Reading a Cupin Surface: Step-by-Step Changes to a Nanobody Interface

The most distinctive residue of this site is a phenylalanine on a β-strand, an aromatic side chain with charged and polar neighbours on the strands and loops around it. It belongs to a cupin type-2 domain-containing protein from Bacteroidota; cupins are named for their small β-barrel fold. The binder is a nanobody, a single antibody domain that makes contact mostly through three loops, CDR1, CDR2 and CDR3. Nothing here was measured: the structures are modelled, and each effect reported is read from how a structure prediction model scores the interface.

Target sequence: MENKPLDNVFDAPGWDKIKEYYETLIEKPGFRIEKIMSSGHTSPAEGWYDQNENETVILLKGHAVIEFEKDRRVEMKTGDVLTIYAHELHKVVFTSVDPECVWVAVFWN
Starting nanobody: QVQLVESGGGLVQAGGSLRLSCAASGRTSSIIIYGWFRQAPGKERDIVAAINVDTGNTYYADSVKGRFTISRDNAKNTVYLQMNSLKPEDTAVYYCNAAYVNPETGSRRASWGQGTQVTVSS

Predicted structure:
């Protein structure tokens, strides 16, 4: 019998919270799943993310705010799911520190 | 390295107002976010409001939007929570929170105040 290893999205051994933690869980052509952990990290004050992929993001722990153009803000709590389509300009303007944020992001085309 | 002291709690009738204050001391220049949390008996501590120091961006829990306002006075290193149209379900211990960056390592940490009781009577 083959052993099937288990990972846990809430585990980040050795994460010192200096930078966001990133881990690719699966990557295939046109598709990837990332685990992300944030603790007060936000996007730079100037500039927007403008990405070629669609992104469906799930907030598993913590609280966050994502800003879109024209001061449109989406406040996310634990359990919330948000899809950001390709070229939708966005940035992260708040992530909680205690508790930290745990995200799973699916990038797709 | 950051100490927080809350004040302004008390007993108030439903529909009334209170203003909570939180004075920060110590390495206050390293603070990146101030927050207010609350905990009712038998419940988990939950976020009420937060403000980013550099940008002024705010977060509010759905249950308090339009009724509560977080603000700060940089000169006094003080953050406030203005609570209007209070309801009995707002009864809780309110905690001030400050997230800060250790300037030597860049690591993020949080400090908590001791809490102040808010009781809203019917």
């Amino acid at each position: 019998m083959e052993n099937k290893p288990l990972d846990n999205v809430f585990d980040a051994p050795g994460w010192d919270k200096i930078k966001e933690y990133y881990e690719t869980l699966i990557e295939k052509p046109g598709f990837r799943i990332e685990k992300i952990m944030s603790s007060g990290h936000t996007s730079p004050a100037e500039g927007w993310y403008d990405q070629n992929e669609n992104e469906t993001v799930i907030l598993l722990k913590g609280h966050a705010v994502i800003e879109f153009e024209k001061d449109r803000r989406v406040e996310m709590k634990t359990g919330d799911v948000l899809t950001i389509y390709a070229h939708e300009l966005h940035k992260v303007v708040f992530t909680s520190v205690d508790p930290e944020c745990v995200w799973v992001a699916v990038f797709w085309n | 390295q950051v100490q927080l002291v809350e004040s302004g709690g008390g007993l108030v009738q439903a529909g009334g107002s209170l203003r909570l204050s939180c004075a920060a001391s110590g390495r206050t220049s390293s603070i990146i976010i101030y927050g207010w949390f609350r905990q009712a008996p038998g419940k988990e501590r939950d976020i009420v409001a937060a403000i980013n120091v550099d940008t002024g961006n705010t977060y509010y829990a759905d249950s308090v939007k339009g009724r509560f306002t977080i603000s700060r006075d940089n000169a006094k290193n003080t953050v406030y929570l203005q609570m209007n149209s209070l309801k009995p379900e707002d009864t809780a211990v309110y905690y001030c929170n400050a997230a800060y960056v250790n300037p030597e390592t860049g690591s993020r940490r949080a400090s908590w105040g001791q809490g102040t009781q808010v009781t809203v009577s019917s």

Numbering runs sequentially along each chain. The phenylalanine is the target's F94. In the starting design, binder residues I33 (CDR1), A50 and Y59 (both CDR2) pack against it. Y59 also reaches the target's H63, V65 and E75, while N57 hydrogen-bonds to R73 and framework K65 forms a salt bridge with E75. At the other end, A99 in CDR3 meets V97, W112 meets D98, and R108 hydrogen-bonds to the backbone of I18 and S39. Each step below changes the best design so far, called the template.

Step 1 is G106->E/S107->R, two neighbours in CDR3. In the template, G106 only grazes the target's K17 and I18, and S107 hydrogen-bonds to the backbone of D16. Predicted binding is far weaker, and the template stays as it is. The model finds no reliable placement for the variant, so its new contacts cannot be read. One possible reason is bulk: glycine has no side chain, and glutamate needs room.

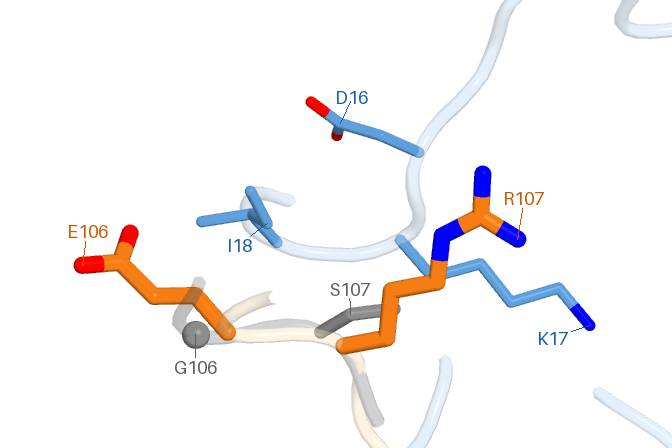
Close-up of G106->E/S107->R near the target's D16, K17 and I18, with old side chains gray, new ones orange and target residues blue. In every panel, a dashed line is a polar contact in that particular model; some don't hold up in repeat predictions, and the text doesn't count them.

Step 2 is I33->Q/T55->S. I33, in CDR1, packs on F94; T55, in CDR2, has no steady contact with the target. The modelled interface improves, and this design becomes the template. Q33 still packs on F94 and now hydrogen-bonds to the backbone of T95 and V97, while S55 just grazes V93. Elsewhere, N52 gains a hydrogen bond to the backbone of V93 and packing on F94, and R108 gains a hydrogen bond to H41; N57 loses its packing on R73, and S107 its bond to D16. Glutamine probably suits this spot because it can bond to a strand's backbone, which isoleucine's side chain cannot, though the two changes were not separated.

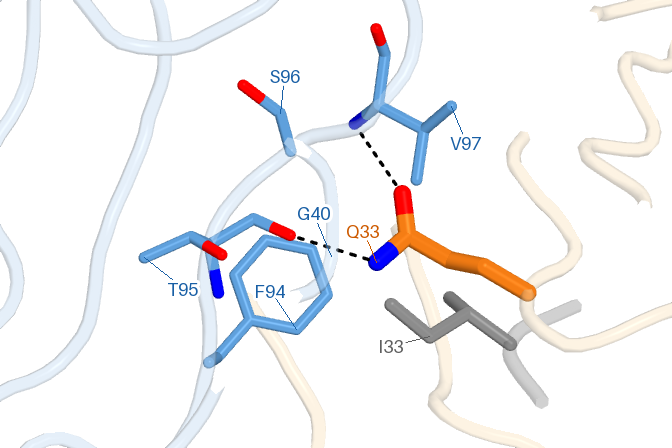
Close-up of I33->Q with the target's G40, F94, T95, S96 and V97.

Step 3 is Q33->R/G106->N/S107->R. Q33 has the contacts just described, G106 lies lightly against D16, K17 and I18, and S107 lightly against D16. Predicted binding drops sharply, and the template keeps Q33, G106 and S107. Again no dependable pose emerges. Arginine is longer than glutamine and charged, which may fit poorly beside F94, but three changes came together and none can be singled out.

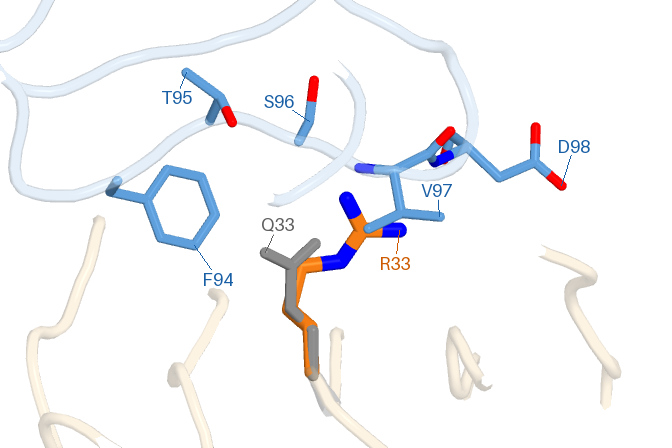
Close-up of Q33->R, laid onto the earlier design's pose, with the target's F94, T95, S96, V97 and D98.

Step 4 is S55->R/A110->D. S55 makes only slight contact with V93, while A110, in CDR3, packs on D98. The modelled interface deteriorates badly, so neither change is kept. The model gives no trustworthy view of the new contacts. A likely contributor is charge: an aspartate at 110 would bring a second negative group towards D98.

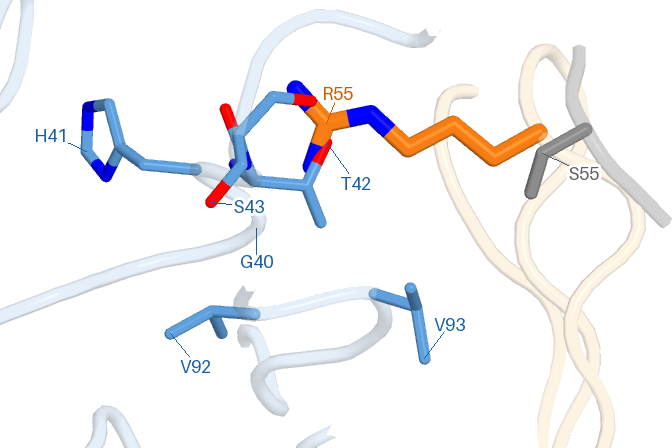
Close-up of S55->R, laid onto the earlier design's pose, with the target's G40, H41, T42, S43, V92 and V93.

Step 5 is N52->L/R108->L. N52, in CDR2, hydrogen-bonds to the backbone of V93 and packs on F94. R108 hydrogen-bonds to the backbone of K17 and S39 and to H41, and also packs on S39 and H41. Predicted binding is much weaker, and the template is unchanged. The variant's contacts are not resolved. Leucine cannot form hydrogen bonds through its side chain, so both positions probably lose that ability.

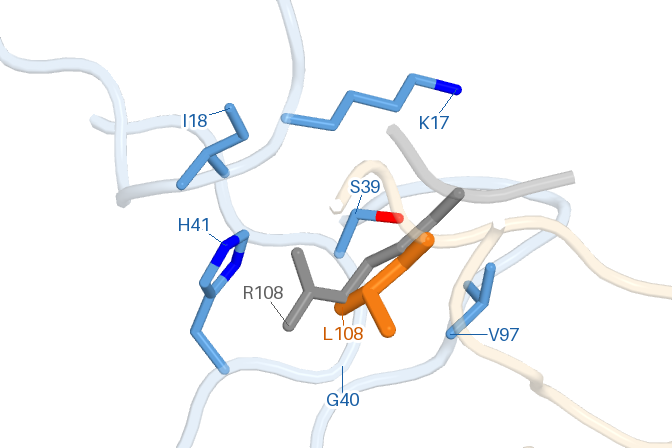
Close-up of R108->L with the target's K17, I18, S39, G40, H41 and V97.

Step 6 is G106->P/S107->L. The old residues make only light contact, G106 with D16, K17 and I18, and S107 with D16. The modelled interface again deteriorates by a wide margin, and the pair is dropped. No clear pose is available. Proline is stiffer than glycine, the most flexible residue, so the loop may no longer take its shape; the contacts themselves do not show this.

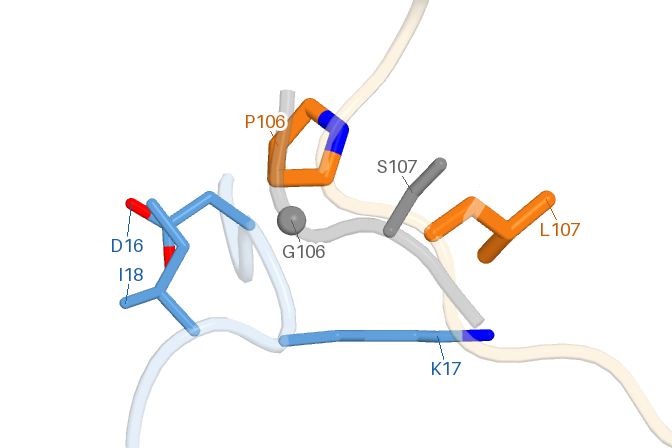
Close-up of G106->P/S107->L with the target's D16, K17 and I18.

Step 7 is I32->A/Y59->M. I32, in CDR1, packs on V97, and Y59 packs on H63, V65, E75 and F94. Far weaker binding is predicted, and the template keeps both old residues. The model does not settle on a placement. Alanine offers V97 less surface and methionine has no aromatic ring, so both ends of the site may lose good packing.

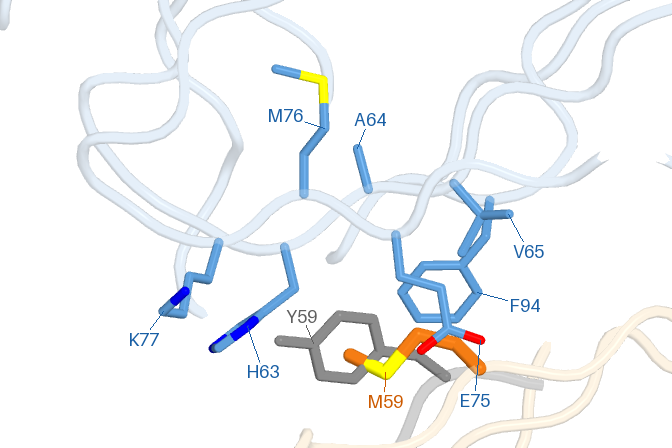
Close-up of Y59->M with the target's H63, A64, V65, E75, M76, K77 and F94.

Step 8 is N52->D/V101->I/S107->L. N52 bonds to the backbone of V93 and packs on F94, V101 has no steady contact, and S107 only brushes D16. Predicted binding is stronger, and all three changes enter the template. D52 keeps its packing on F94 but loses the hydrogen bond to V93; I101 and L107 have no steady contact. Elsewhere, Q33 now packs on V97 and N97 hydrogen-bonds to D98, while R108 loses its bond to H41. The contacts do not say which change helps.

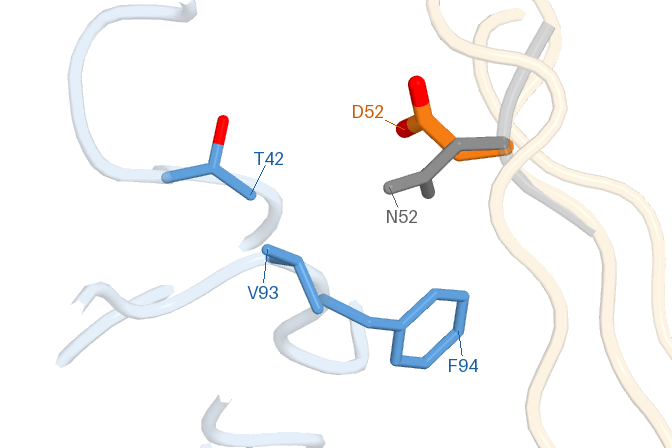
Close-up of N52->D with the target's T42, V93 and F94.

Step 9 is Y100->W/T105->D, both in CDR3 and both without steady target contact. The modelled interface deteriorates strongly, and the template holds. The variant has no reliable pose, and since neither old residue touches the target, the contacts do not explain the loss.

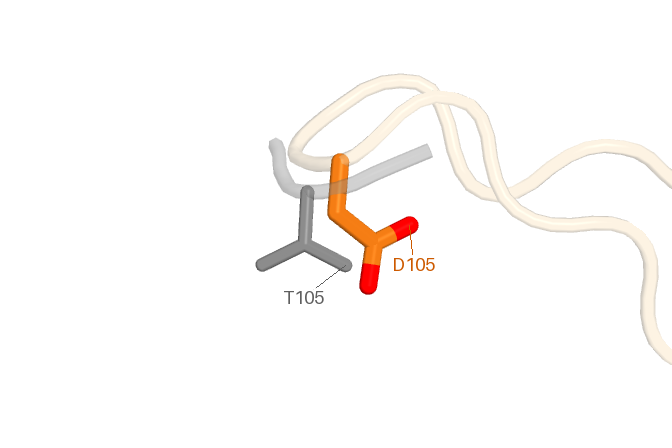
Close-up of T105->D, where no target residue is close enough to be drawn.

Step 10 is D52->N/L107->G. D52 packs on F94, and L107 has no steady contact. Predicted binding is weaker, though not drastically, so D52 and L107 stay. N52 regains its bond to the backbone of V93, G107 grazes D16, N57 packs on V93, and D62 forms a salt bridge with K77. The one listed loss is the N97 hydrogen bond to D98, which may matter, but the contacts do not really account for the result. The lesson is that more contacts need not mean a better predicted interface.

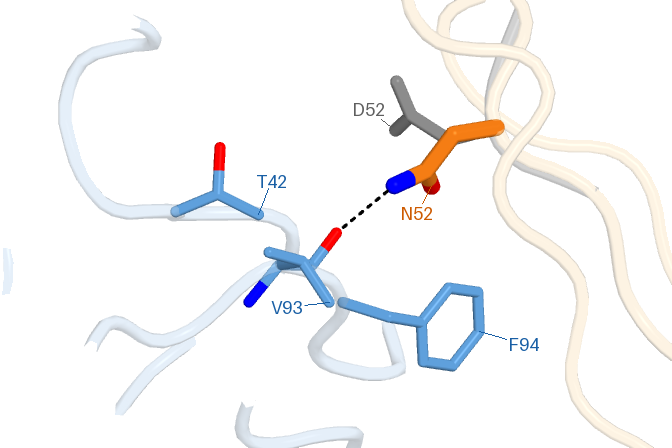
Close-up of D52->N with the target's T42, V93 and F94.

Step 11 is I32->E/R108->S. I32 packs on V97; R108 hydrogen-bonds to the backbone of K17 and S39 and packs on K17, S39 and V97. The modelled interface is far poorer, and the template is retained. No firm pose is found. Glutamate puts a charge where a greasy side chain met V97, which is a probable cost, and serine is too short to replace arginine's reach.

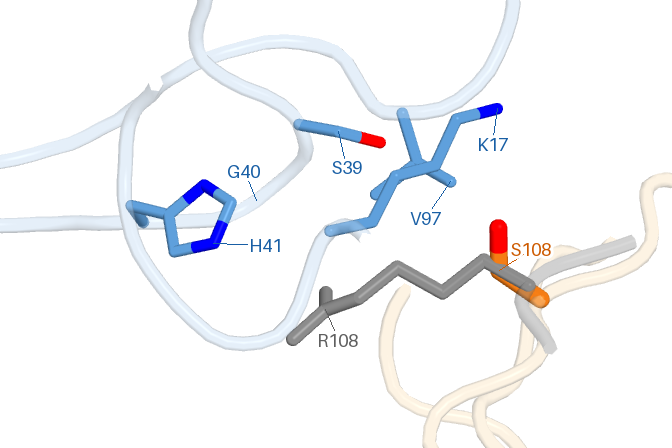
Close-up of R108->S, laid onto the earlier design's pose, with the target's K17, S39, G40, H41 and V97.

Step 12 is Q33->F/I51->W/N97->Y. Q33 packs on F94 and V97 and bonds to the backbone of T95 and V97, I51 lightly meets F94, and N97 hydrogen-bonds to D98. Predicted binding falls a long way, and none of the three is carried forward. The contacts of the variant remain uncertain. Phenylalanine could add aromatic surface near F94, but its side chain cannot make glutamine's hydrogen bonds, a plausible part of the loss.

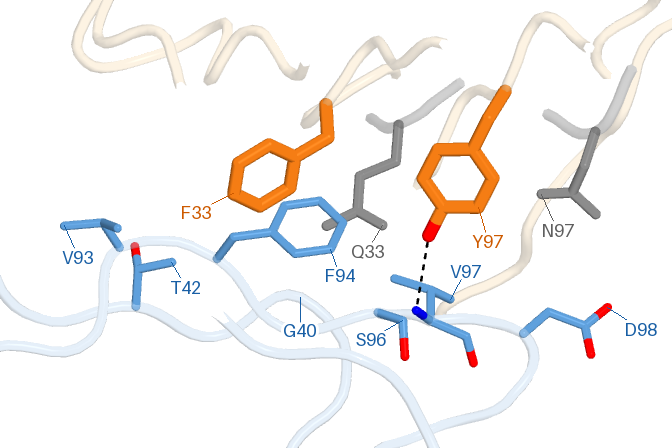
Close-up of Q33->F/N97->Y with the target's G40, T42, V93, F94, S96, V97 and D98.

Step 13 is D52->P/Y59->L. D52 packs on F94, and Y59 packs on H63, V65, E75 and F94. The modelled interface deteriorates heavily, leaving the template as it was. No dependable placement appears. Leucine is greasy but not aromatic, so it may cover this patch less well than tyrosine; proline could equally be at fault.

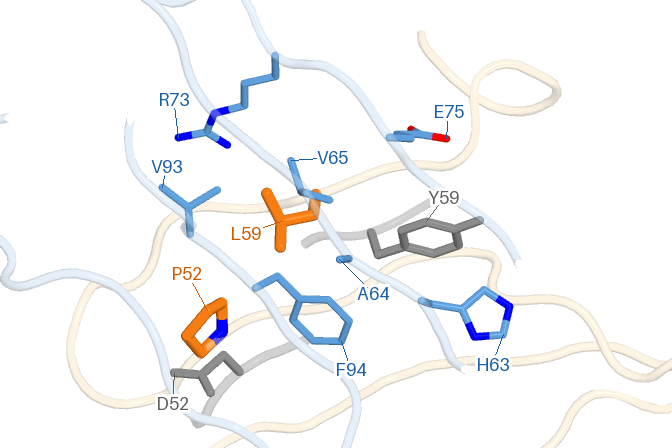
Close-up of D52->P/Y59->L with the target's H63, A64, V65, R73, E75, V93 and F94.

Step 14 is I32->M/R108->K. I32 packs on V97, and R108 still bonds to the backbone of K17 and S39 while packing on K17, S39 and V97. Much weaker binding is predicted, and both old residues remain. The pose is not resolved. Lysine keeps the positive charge but can make fewer hydrogen bonds than arginine, so charge alone may not be enough at 108.

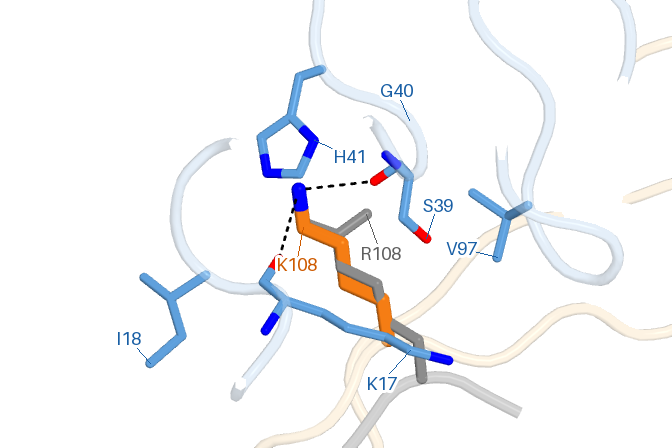
Close-up of R108->K with the target's K17, I18, S39, G40, H41 and V97.

Step 15 is Y59->F/R109->E. Y59 packs on H63, V65, E75 and F94, and R109, in CDR3, has no steady contact. The modelled interface improves, and the design becomes the template. F59 keeps every one of those contacts and adds M76; E109 still touches nothing steadily. Framework D46 gains a salt bridge with K77. Losing tyrosine's hydroxyl makes the ring greasier, which probably suits V65, M76 and F94, though R109->E may contribute.

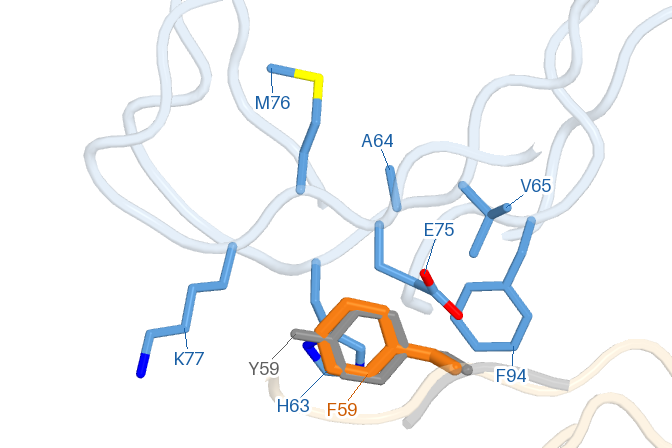
Close-up of Y59->F with the target's H63, A64, V65, E75, M76, K77 and F94.

Step 16 is F59->L/R108->E. F59 packs on H63, V65, E75, M76 and F94, and R108 packs on K17 and V97. Predicted binding is far weaker, and the template is not replaced. Here the contacts can be read. L59 reaches H63, A64, V65 and F94 but no longer E75 or M76. E108 forms a salt bridge with K17, hydrogen-bonds to S39 and packs on K17, V97 and D98, yet sits close to the target's E100, also negative. The bonds from D46 to K77 and from N97 to D98 disappear, D62 lies near the like-charged E75, and the backbone of A110 bonds to D98. A probable reason is that the new salt bridge does not repay the repulsion and the lost ring.

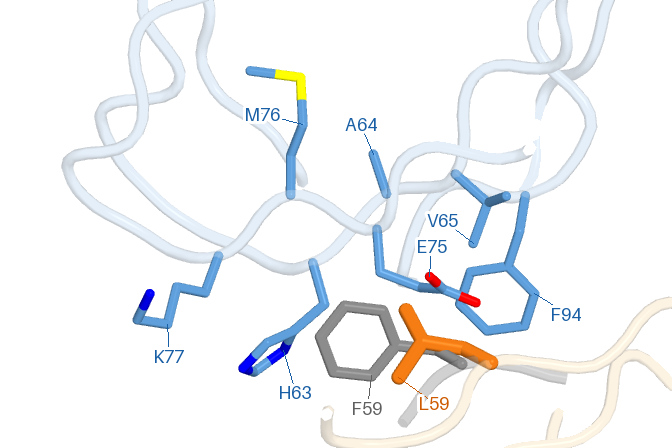
Close-up of F59->L with the target's H63, A64, V65, E75, M76, K77 and F94.

The best design overall is therefore the one from step 15. It differs from the start by I33->Q, N52->D, T55->S, Y59->F, V101->I, S107->L and R109->E. Its predicted binding is far stronger than the starting design's, with moderate confidence in the modelled interface.

Final nanobody: QVQLVESGGGLVQAGGSLRLSCAASGRTSSIIQYGWFRQAPGKERDIVAAIDVDSGNTFYADSVKGRFTISRDNAKNTVYLQMNSLKPEDTAVYYCNAAYINPETGLREASWGQGTQVTVSS

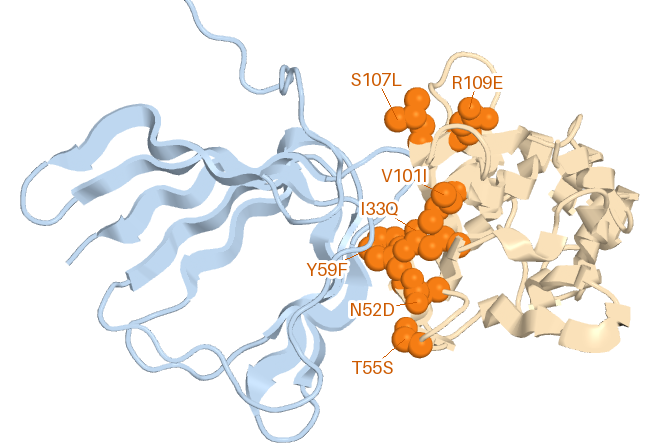
The whole final complex, target pale blue and binder pale orange, with the side chains that differ from the start as orange spheres.

What does this target want from a binder? The predictions favor an aromatic residue at 59, over H63, V65, E75 and F94: tyrosine serves and phenylalanine appears in the best design, while methionine and leucine appear only in poorer variants. At 33 they favor glutamine, which packs on F94 and bonds to the backbone of T95 and V97; arginine and phenylalanine fared badly there, always alongside other changes. At 32, isoleucine against V97 is the safe choice over alanine, glutamate or methionine. At 108, arginine outlasts leucine, serine, lysine and glutamate, though each was tried with a partner. At 52, aspartate is favored and asparagine workable, with leucine and proline doubtful.

Around these, the predictions favor complementary charge and polarity: K65 facing E75, D46 facing K77, N57 bonding to R73, and N97 bonding to D98. It seems wise to keep a small, uncharged residue such as A110 beside D98, and to leave G106 alone, since glutamate, asparagine and proline there all came with large predicted losses. Position 107 is more forgiving, as leucine is present in the best design. Finally, avoid judging a change by its new contacts alone: an added salt bridge or hydrogen bond can still accompany a weaker predicted interface.